Designing a nanobody against thiamine biosynthesis protein S

The target is thiamine biosynthesis protein S from Florideophyceae, or possibly one domain of it: MSIVYNTIFINGQAFNCAKSMSLKELLLYLEFDLSLIIIEYNNNIVNSCEFQNIFFNPQDQIEIITIVGGG

The starting nanobody is: QLQLVESGGGLVQAGGSLRLSCTASGFLYSAGWFRQGPGKEREFVASISSNGLLTYYADSVKGRFTISRDNAKNTLYLQMNSLKSEDTAVYYCATRRTDRIILLDGNEADYWGKGTRVTVSS

This is the structural model for those sequences.
């Protein structure tokens, strides 16, 4: 039994991600602090309460924007 | 001390295939394969998350190499197909102590194997 991966794009880089991985899991595996980021999922901003319910289709586009405090 | 032992390297003709294995003395977290060719710096090849659901490949190996894992056996695999002479290198298995990052940069690895040599002849 093998895992079926879909190609998705994260900040322009291609990753292979199984359908069973949620956006929340993906962000945690990439070591993002969920309170310090803005996510555009296929050009739509999604909030953190939705992350565990979002799963990926082939060629999905994810842009992760880190919120950097001003000096 | 986690120990990693690679195997499966050898001499193969261009266009051929090899399957590398990396057996760990304990649980592999986020893990990956790196390689160092003659006269070159060590470079990233492929990585896989601890649960196996996220993988990433260097552009030079996409479509030819497949990383996988068997967590019951604490083993990481690299299936290498359509081998080219530029794939000649010592291949290293590497892992992190923590579950929370896919391993993309060798400087982030906590444990390394001793390497297995792959030679691709034309």
């Amino acid at each position: 039994m093998s895992i079926v991966y879909n190609t998705i794009f994260i900040n322009g880089q291609a990753f292979n991600c199984a359908k069973s991985m949620s956006l929340k899991e993906l962000l945690l595996y990439l070591e993002f602090d969920l309170s310090l980021i803005i996510i555009e999922y296929n050009n739509n901003i999604v909030n953190s309460c939705e992350f565990q319910n979002i799963f990926f289709n082939p060629q999905d586009q994810i842009e992760i924007i880190t919120i950097v405090g001003g000096g | 001390q986690l120990q990693l032992v690679e195997s499966g390297g050898g001499l193969v003709q261009a266009g051929g295939s090899l399957r590398l294995s990396c057996t760990a003395s304990g649980f592999l977290y986020s893990a990956g394969w790196f390689r160092q060719g003659p006269g070159k710096e060590r470079e990233f090849v492929a990585s896989i998350s601890s649960n196996g659901l996220l993988t990433y490949y260097a552009d030079s190996v996409k479509g030819r190499f497949t990383i996988s894992r068997d967590n019951a056996k604490n083993t990481l695999y690299l299936q290498m197909n359509s081998l080219k002479s530029e794939d000649t290198a010592v291949y290293y298995c590497a892992t992190r102590r923590t579950d929370r990052i896919i391993l993309l940069d060798g400087n982030e690895a906590d444990y390394w194997g001793k390497g297995t040599r792959v030679t691709v002849s034309s």

The site spans target strand residues Y5, I10 and Q13 to A18, helix residues L26, Y29 and L30, and loop residues I3, S20, M21, E31 and F32. At the start, binder residues 49 to 56 lie against the strands and helix, while binder residues 96 to 102 approach target Y29 and E31. Numbering is sequential along each chain and follows no antibody scheme. All structures and effects on binding are computed, so treat them as plausible estimates rather than measurements.

Problem 1. What does D99N/I101F do to the starting design?

Solution. The pair is predicted to be helpful and becomes the current lead. Binder D99 only grazes target Y29, whereas N99 makes a backbone hydrogen bond to it. Binder F101 rests against target E31, as I101 does, but loses the backbone hydrogen bond with target Y29. Removing a negative charge near E31 may help, as may the larger ring, but their effects cannot be separated.

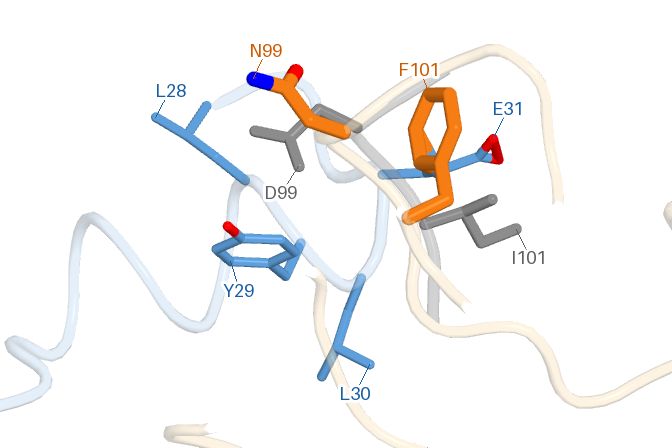
D99N/I101F is shown with target L28, Y29, L30 and E31, with old side chains gray, new ones orange and target residues blue. In every panel, a dashed line is a polar contact in that particular model; the text counts only contacts that most of the models share.

Problem 2. How does the current lead respond to L54T/F101P?

Solution. The predicted effect is strongly negative, and the lead stands. In the lead, binder L54 sits among target F15, C17, M21 and L26, and binder F101 meets target E31. The variant cannot be placed reliably, so its contacts are unknown. Threonine is probably too small and polar for that hydrophobic patch, and proline may distort the loop.

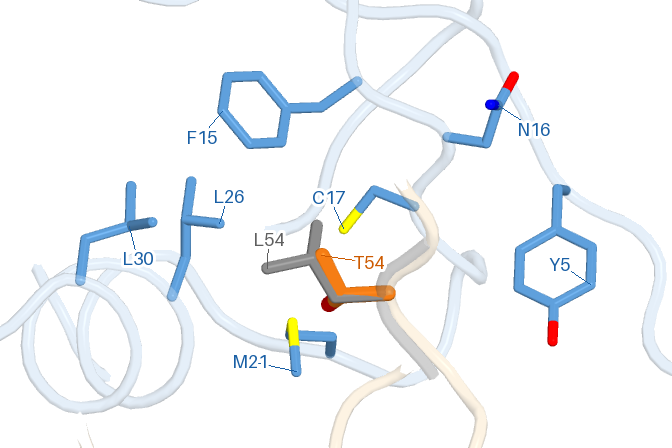
L54T is overlaid on the lead's pose beside target F15, C17, M21 and L26.

Problem 3. What follows from F101L/I102V?

Solution. These replacements are predicted to be very harmful and are dropped. In the lead, binder F101 touches target E31, and binder I102 pairs its backbone with that of target Y29. No dependable binding arrangement emerges for the variant. Both side chains stay hydrophobic but shrink, suggesting that size or shape matters in this loop.

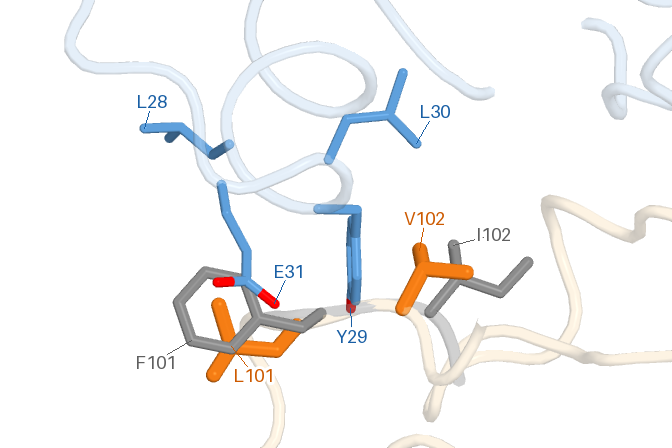
F101L/I102V appears with target L28, Y29, L30 and E31.

Problem 4. How does L53G/F101L fare?

Solution. The predicted effect is strongly negative, so neither replacement is kept. Binder L53 covers target I3, A18, S20 and M21 and shares a backbone hydrogen bond with A18, while the variant's placement is uncertain. Glycine removes that side chain and may loosen the backbone. F101L, which removes the ring beside target E31, also occurs in the previous trial and could account for the loss itself.

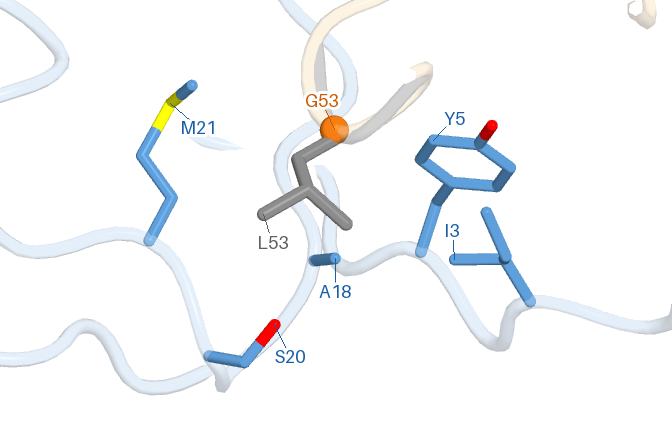
L53G is overlaid on the lead's pose near target I3, A18, S20 and M21.

Problem 5. What is the effect of S49L/L53M?

Solution. The pair is predicted to be helpful and joins the current lead. Binder L49 lies against target Y29 as serine does, but offers the ring more nonpolar surface. Binder M53 keeps the backbone bond with target A18 and the packing against A18 and M21, while giving up I3 and S20. Elsewhere, binder N99 gains packing and a backbone hydrogen bond with target E31, and binder F101 reaches target F32. The benefit may come from either replacement or from this wider adjustment.

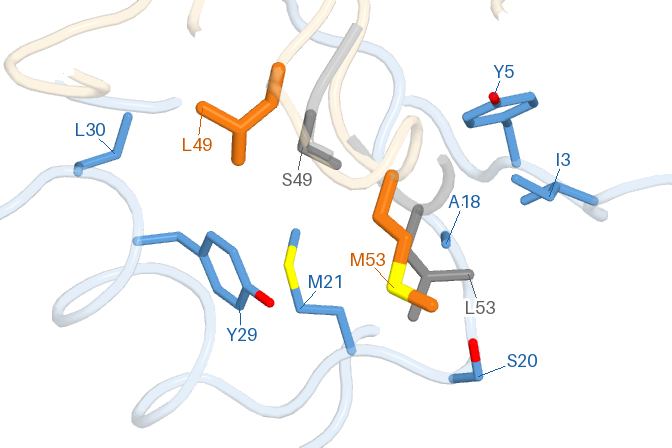
S49L/L53M is shown with target I3, A18, S20, M21, Y29 and L30.

Problem 6. What happens with T55Q/T98K?

Solution. The change is predicted to be very harmful, and the lead stays. Binder T55 rests on target Y5 and holds target N16 through backbone pairing and further hydrogen bonding, while binder T98 only brushes target E31. The variant finds no convincing position. A longer, unbranched glutamine may upset the strand pairing, though this trial alone cannot clear the lysine.

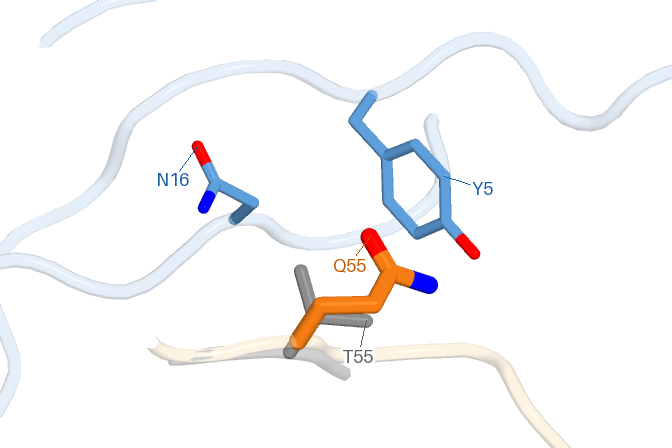
T55Q is overlaid on the lead's pose beside target Y5 and N16.

Problem 7. How does M53G/N99S/F101I compare with the current lead?

Solution. Its predicted effect is strongly negative, and it is set aside. Binder G53 retains the backbone bond with target A18 but loses the packing on A18 and M21. Binder S99 merely skims target E31, without the hydrogen bond of N99. Binder I101 gives up target F32 and hardly reaches L30. Binder R100 gains contact with target E31, which apparently cannot make up for the smaller side chains.

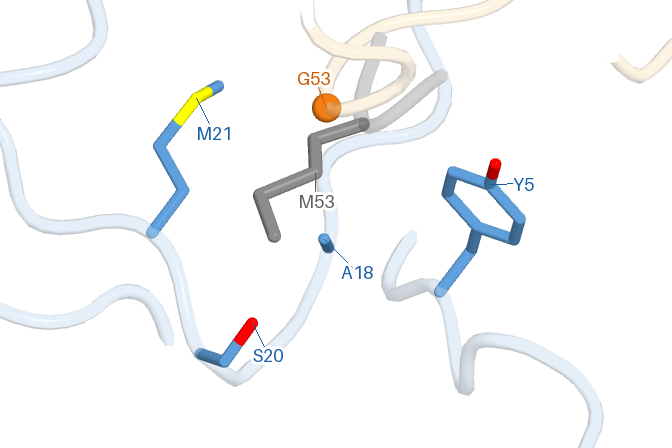
M53G appears with target Y5, A18, S20 and M21.

Problem 8. What comes of Y29R/T98K/D105E in the binder?

Solution. The set is predicted to be helpful, and all three replacements enter the current lead. Binder Y29 has no lasting contact with the target, but R29 forms a salt bridge with target E31. Binder position 98 still only brushes E31, and position 105 has no stable contact before or after. Binder L54 gains target I10, while binder N99 loses its backbone bond to target E31. The salt bridge is the likeliest explanation, although it is not isolated. Since T98K is tolerated here, T55Q becomes the main suspect in trial 6.

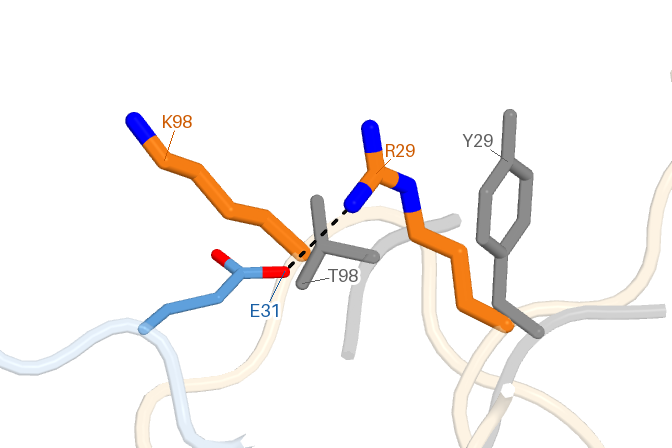
Binder Y29R/T98K is shown with target E31.

Problem 9. What does N51D/M53E do?

Solution. The predicted effect is strongly negative, leaving the lead unchanged. Binder N51 lies against target Y29, and binder M53 against target A18 and M21. The variant has no trustworthy placement. Burying carboxylates against these largely nonpolar residues would probably cost them their surrounding water with little in return.

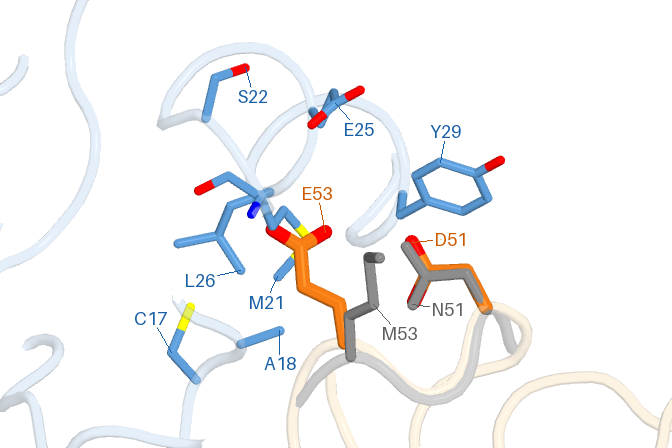
N51D/M53E is overlaid on the lead's pose near target A18, M21, E25 and Y29.

Problem 10. How does the design fare with L49A/M53R/F101W?

Solution. The combination is predicted to be very harmful and is discarded. In the current lead, binder L49 touches target Y29 and L30, binder M53 touches target A18 and M21, and binder F101 now nestles among target I10, F15, L30 and F32. The variant's contacts cannot be assigned. Alanine may leave a gap, arginine may bury a charge, and tryptophan may be too bulky.

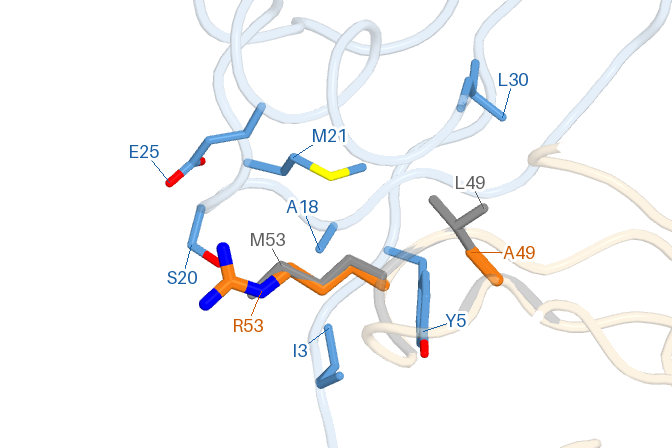
L49A/M53R is overlaid on the lead's pose near target A18, M21, E25 and L30.

Problem 11. What results from L54R/N99R/L104N?

Solution. A large negative effect is predicted, and the lead is retained. Binder L54 fits against target I10, F15, C17 and L26, binder L104 also meets F15, and binder N99 only skirts target L30 and E31. The variant settles into no reliable pose. Exchanging leucines for charged or polar residues on this hydrophobic face is a plausible cause, though N99R may contribute.

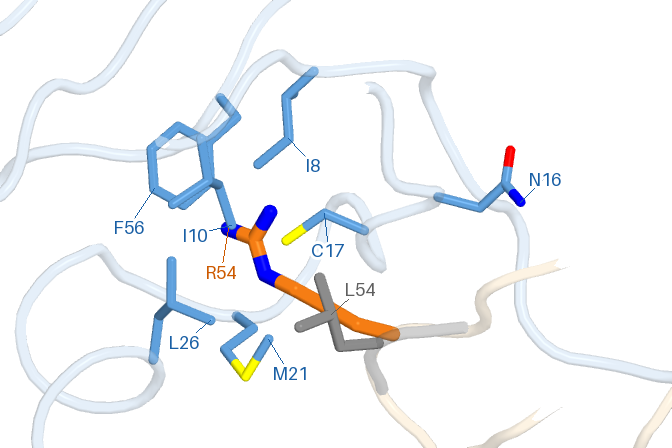
L54R is overlaid on the lead's pose among target I10, C17, M21 and L26.

Problem 12. What is the outcome of M53S/F101S?

Solution. The pair is predicted to be harmful, though less severely than the earlier losses, and is not kept. Binder S53 preserves only the backbone bond with target A18. Binder S101 leaves the hydrophobic cluster to touch and hydrogen-bond with target E31. The nanobody shifts: its R96 takes over the E31 salt bridge from its R29, its L54 gains target M21, and its I102 pairs backbones with target Y29. Meanwhile, binder L49 loses target L30, and binder N51 loses target Y29. The new contacts may partly offset the lost packing.

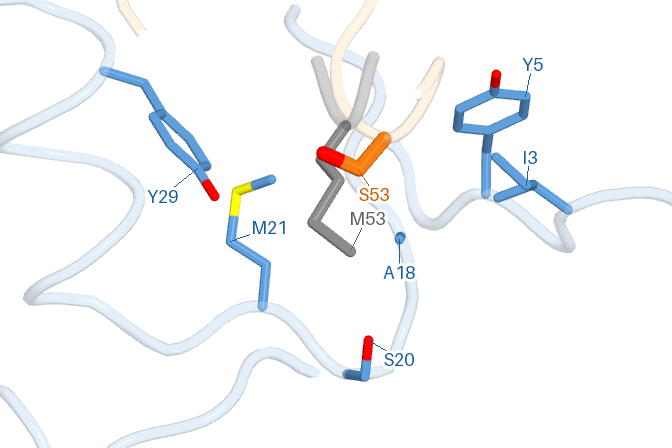
M53S appears with target I3, Y5, A18, S20, M21 and Y29.

Problem 13. How does M53N/R100K affect the current lead?

Solution. It is predicted to be very harmful, so the lead remains. Binder M53 contacts target A18 and M21, and binder R100 leans on target F32. Where the variant would sit is unclear. Asparagine is shorter and more polar than methionine, and lysine lacks arginine's flat guanidinium group, so either could weaken the packing.

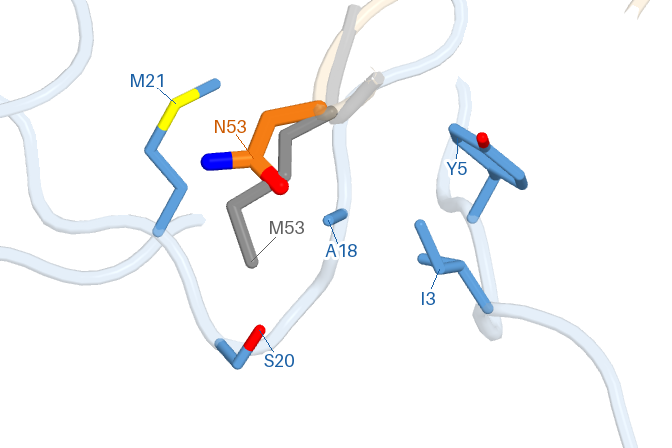
M53N is overlaid on the lead's pose beside target A18, S20 and M21.

Problem 14. What follows from T55G/N99D?

Solution. The predicted effect is strongly negative, and both replacements are dropped. Binder T55 engages target Y5 and N16, while binder N99 lies at the edge of target L30 and E31. No credible complex is predicted for the variant. Glycine may slacken the strand pairing, and aspartate returns a negative charge to the vicinity of E31.

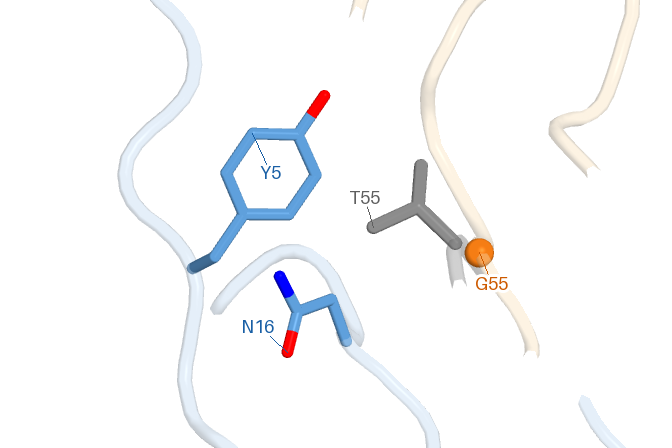
T55G is shown with target Y5 and N16.

Problem 15. What happens with M53V/K98S?

Solution. This pair is predicted to be very harmful and is not adopted. The variant cannot be positioned with confidence. In the lead, binder K98 scarcely meets target E31, so suspicion falls more on losing binder M53 from target A18 and M21. Valine is hydrophobic too, but its short, branched side chain may not reach as leucine and methionine do.

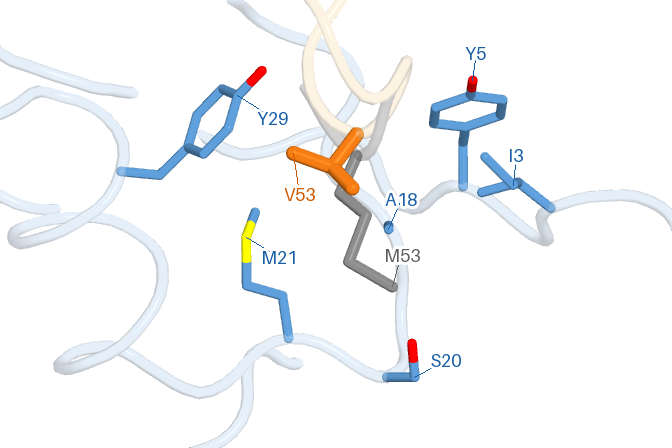
M53V appears with target I3, Y5, A18, S20, M21 and Y29.

Problem 16. How does L54T/F101S fare?

Solution. The predicted effect is strongly negative, and the lead holds. Binder L54 and F101 both contact target I10 and F15, with L54 extending to C17 and L26, and F101 to L30 and F32. The variant has no dependable pose, perhaps because small polar residues leave that shared surface uncovered. F101S also occurs in the milder trial 12, which hints that L54T adds substantially to the damage.

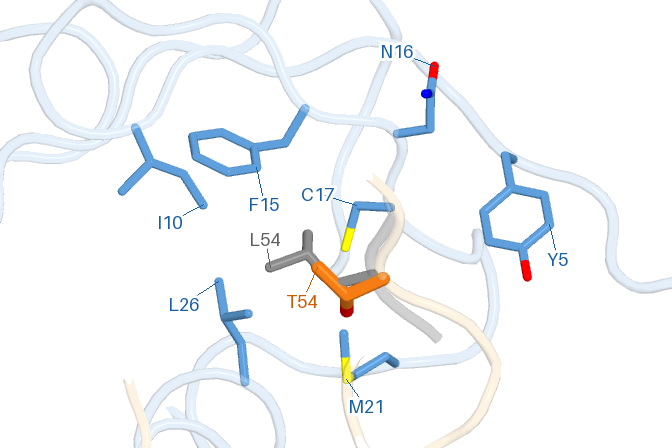
L54T is overlaid on the lead's pose among target I10, F15, C17 and L26.

The best design overall is the lead from trial 8, carrying Y29R/S49L/L53M/T98K/D99N/I101F/D105E. It is predicted to be far better than the start, with moderate confidence in its modelled interface. Its sequence is: QLQLVESGGGLVQAGGSLRLSCTASGFLRSAGWFRQGPGKEREFVASILSNGMLTYYADSVKGRFTISRDNAKNTLYLQMNSLKSEDTAVYYCATRRKNRFILLEGNEADYWGKGTRVTVSS

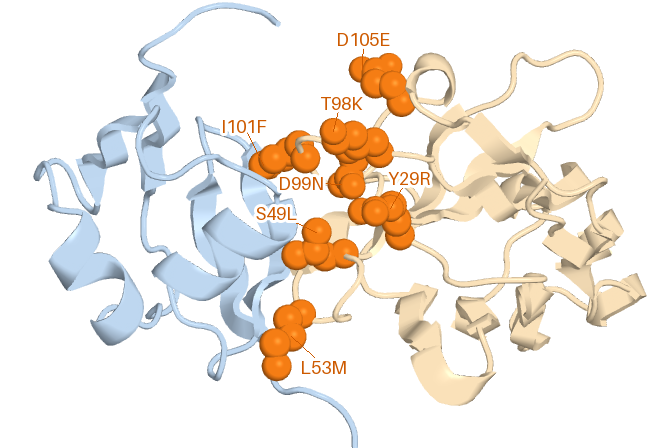
The whole final complex is shown with the target pale blue, the binder pale orange and the side chains that differ from the start as orange spheres.

The predictions favor a binder that covers the target's hydrophobic face and pairs with its backbone. Leucine at binder position 54 and phenylalanine at 101 cover the patch around target I10 and F15, supported by binder Y56, I102 and L104. Leucine at 49 suits target Y29 and L30. Position 53 favors methionine or leucine against target A18 and M21, and position 55 favors threonine beside target Y5 and N16, with both positions making backbone hydrogen bonds. Arginine at binder position 29 complements target E31.

The predictions disfavor short or charged side chains at binder positions 53 and 54, exchanging T55 or F101 for the alternatives tried, and acidic residues at 51 or 99. Because every trial combines replacements, these preferences for individual positions remain inferences.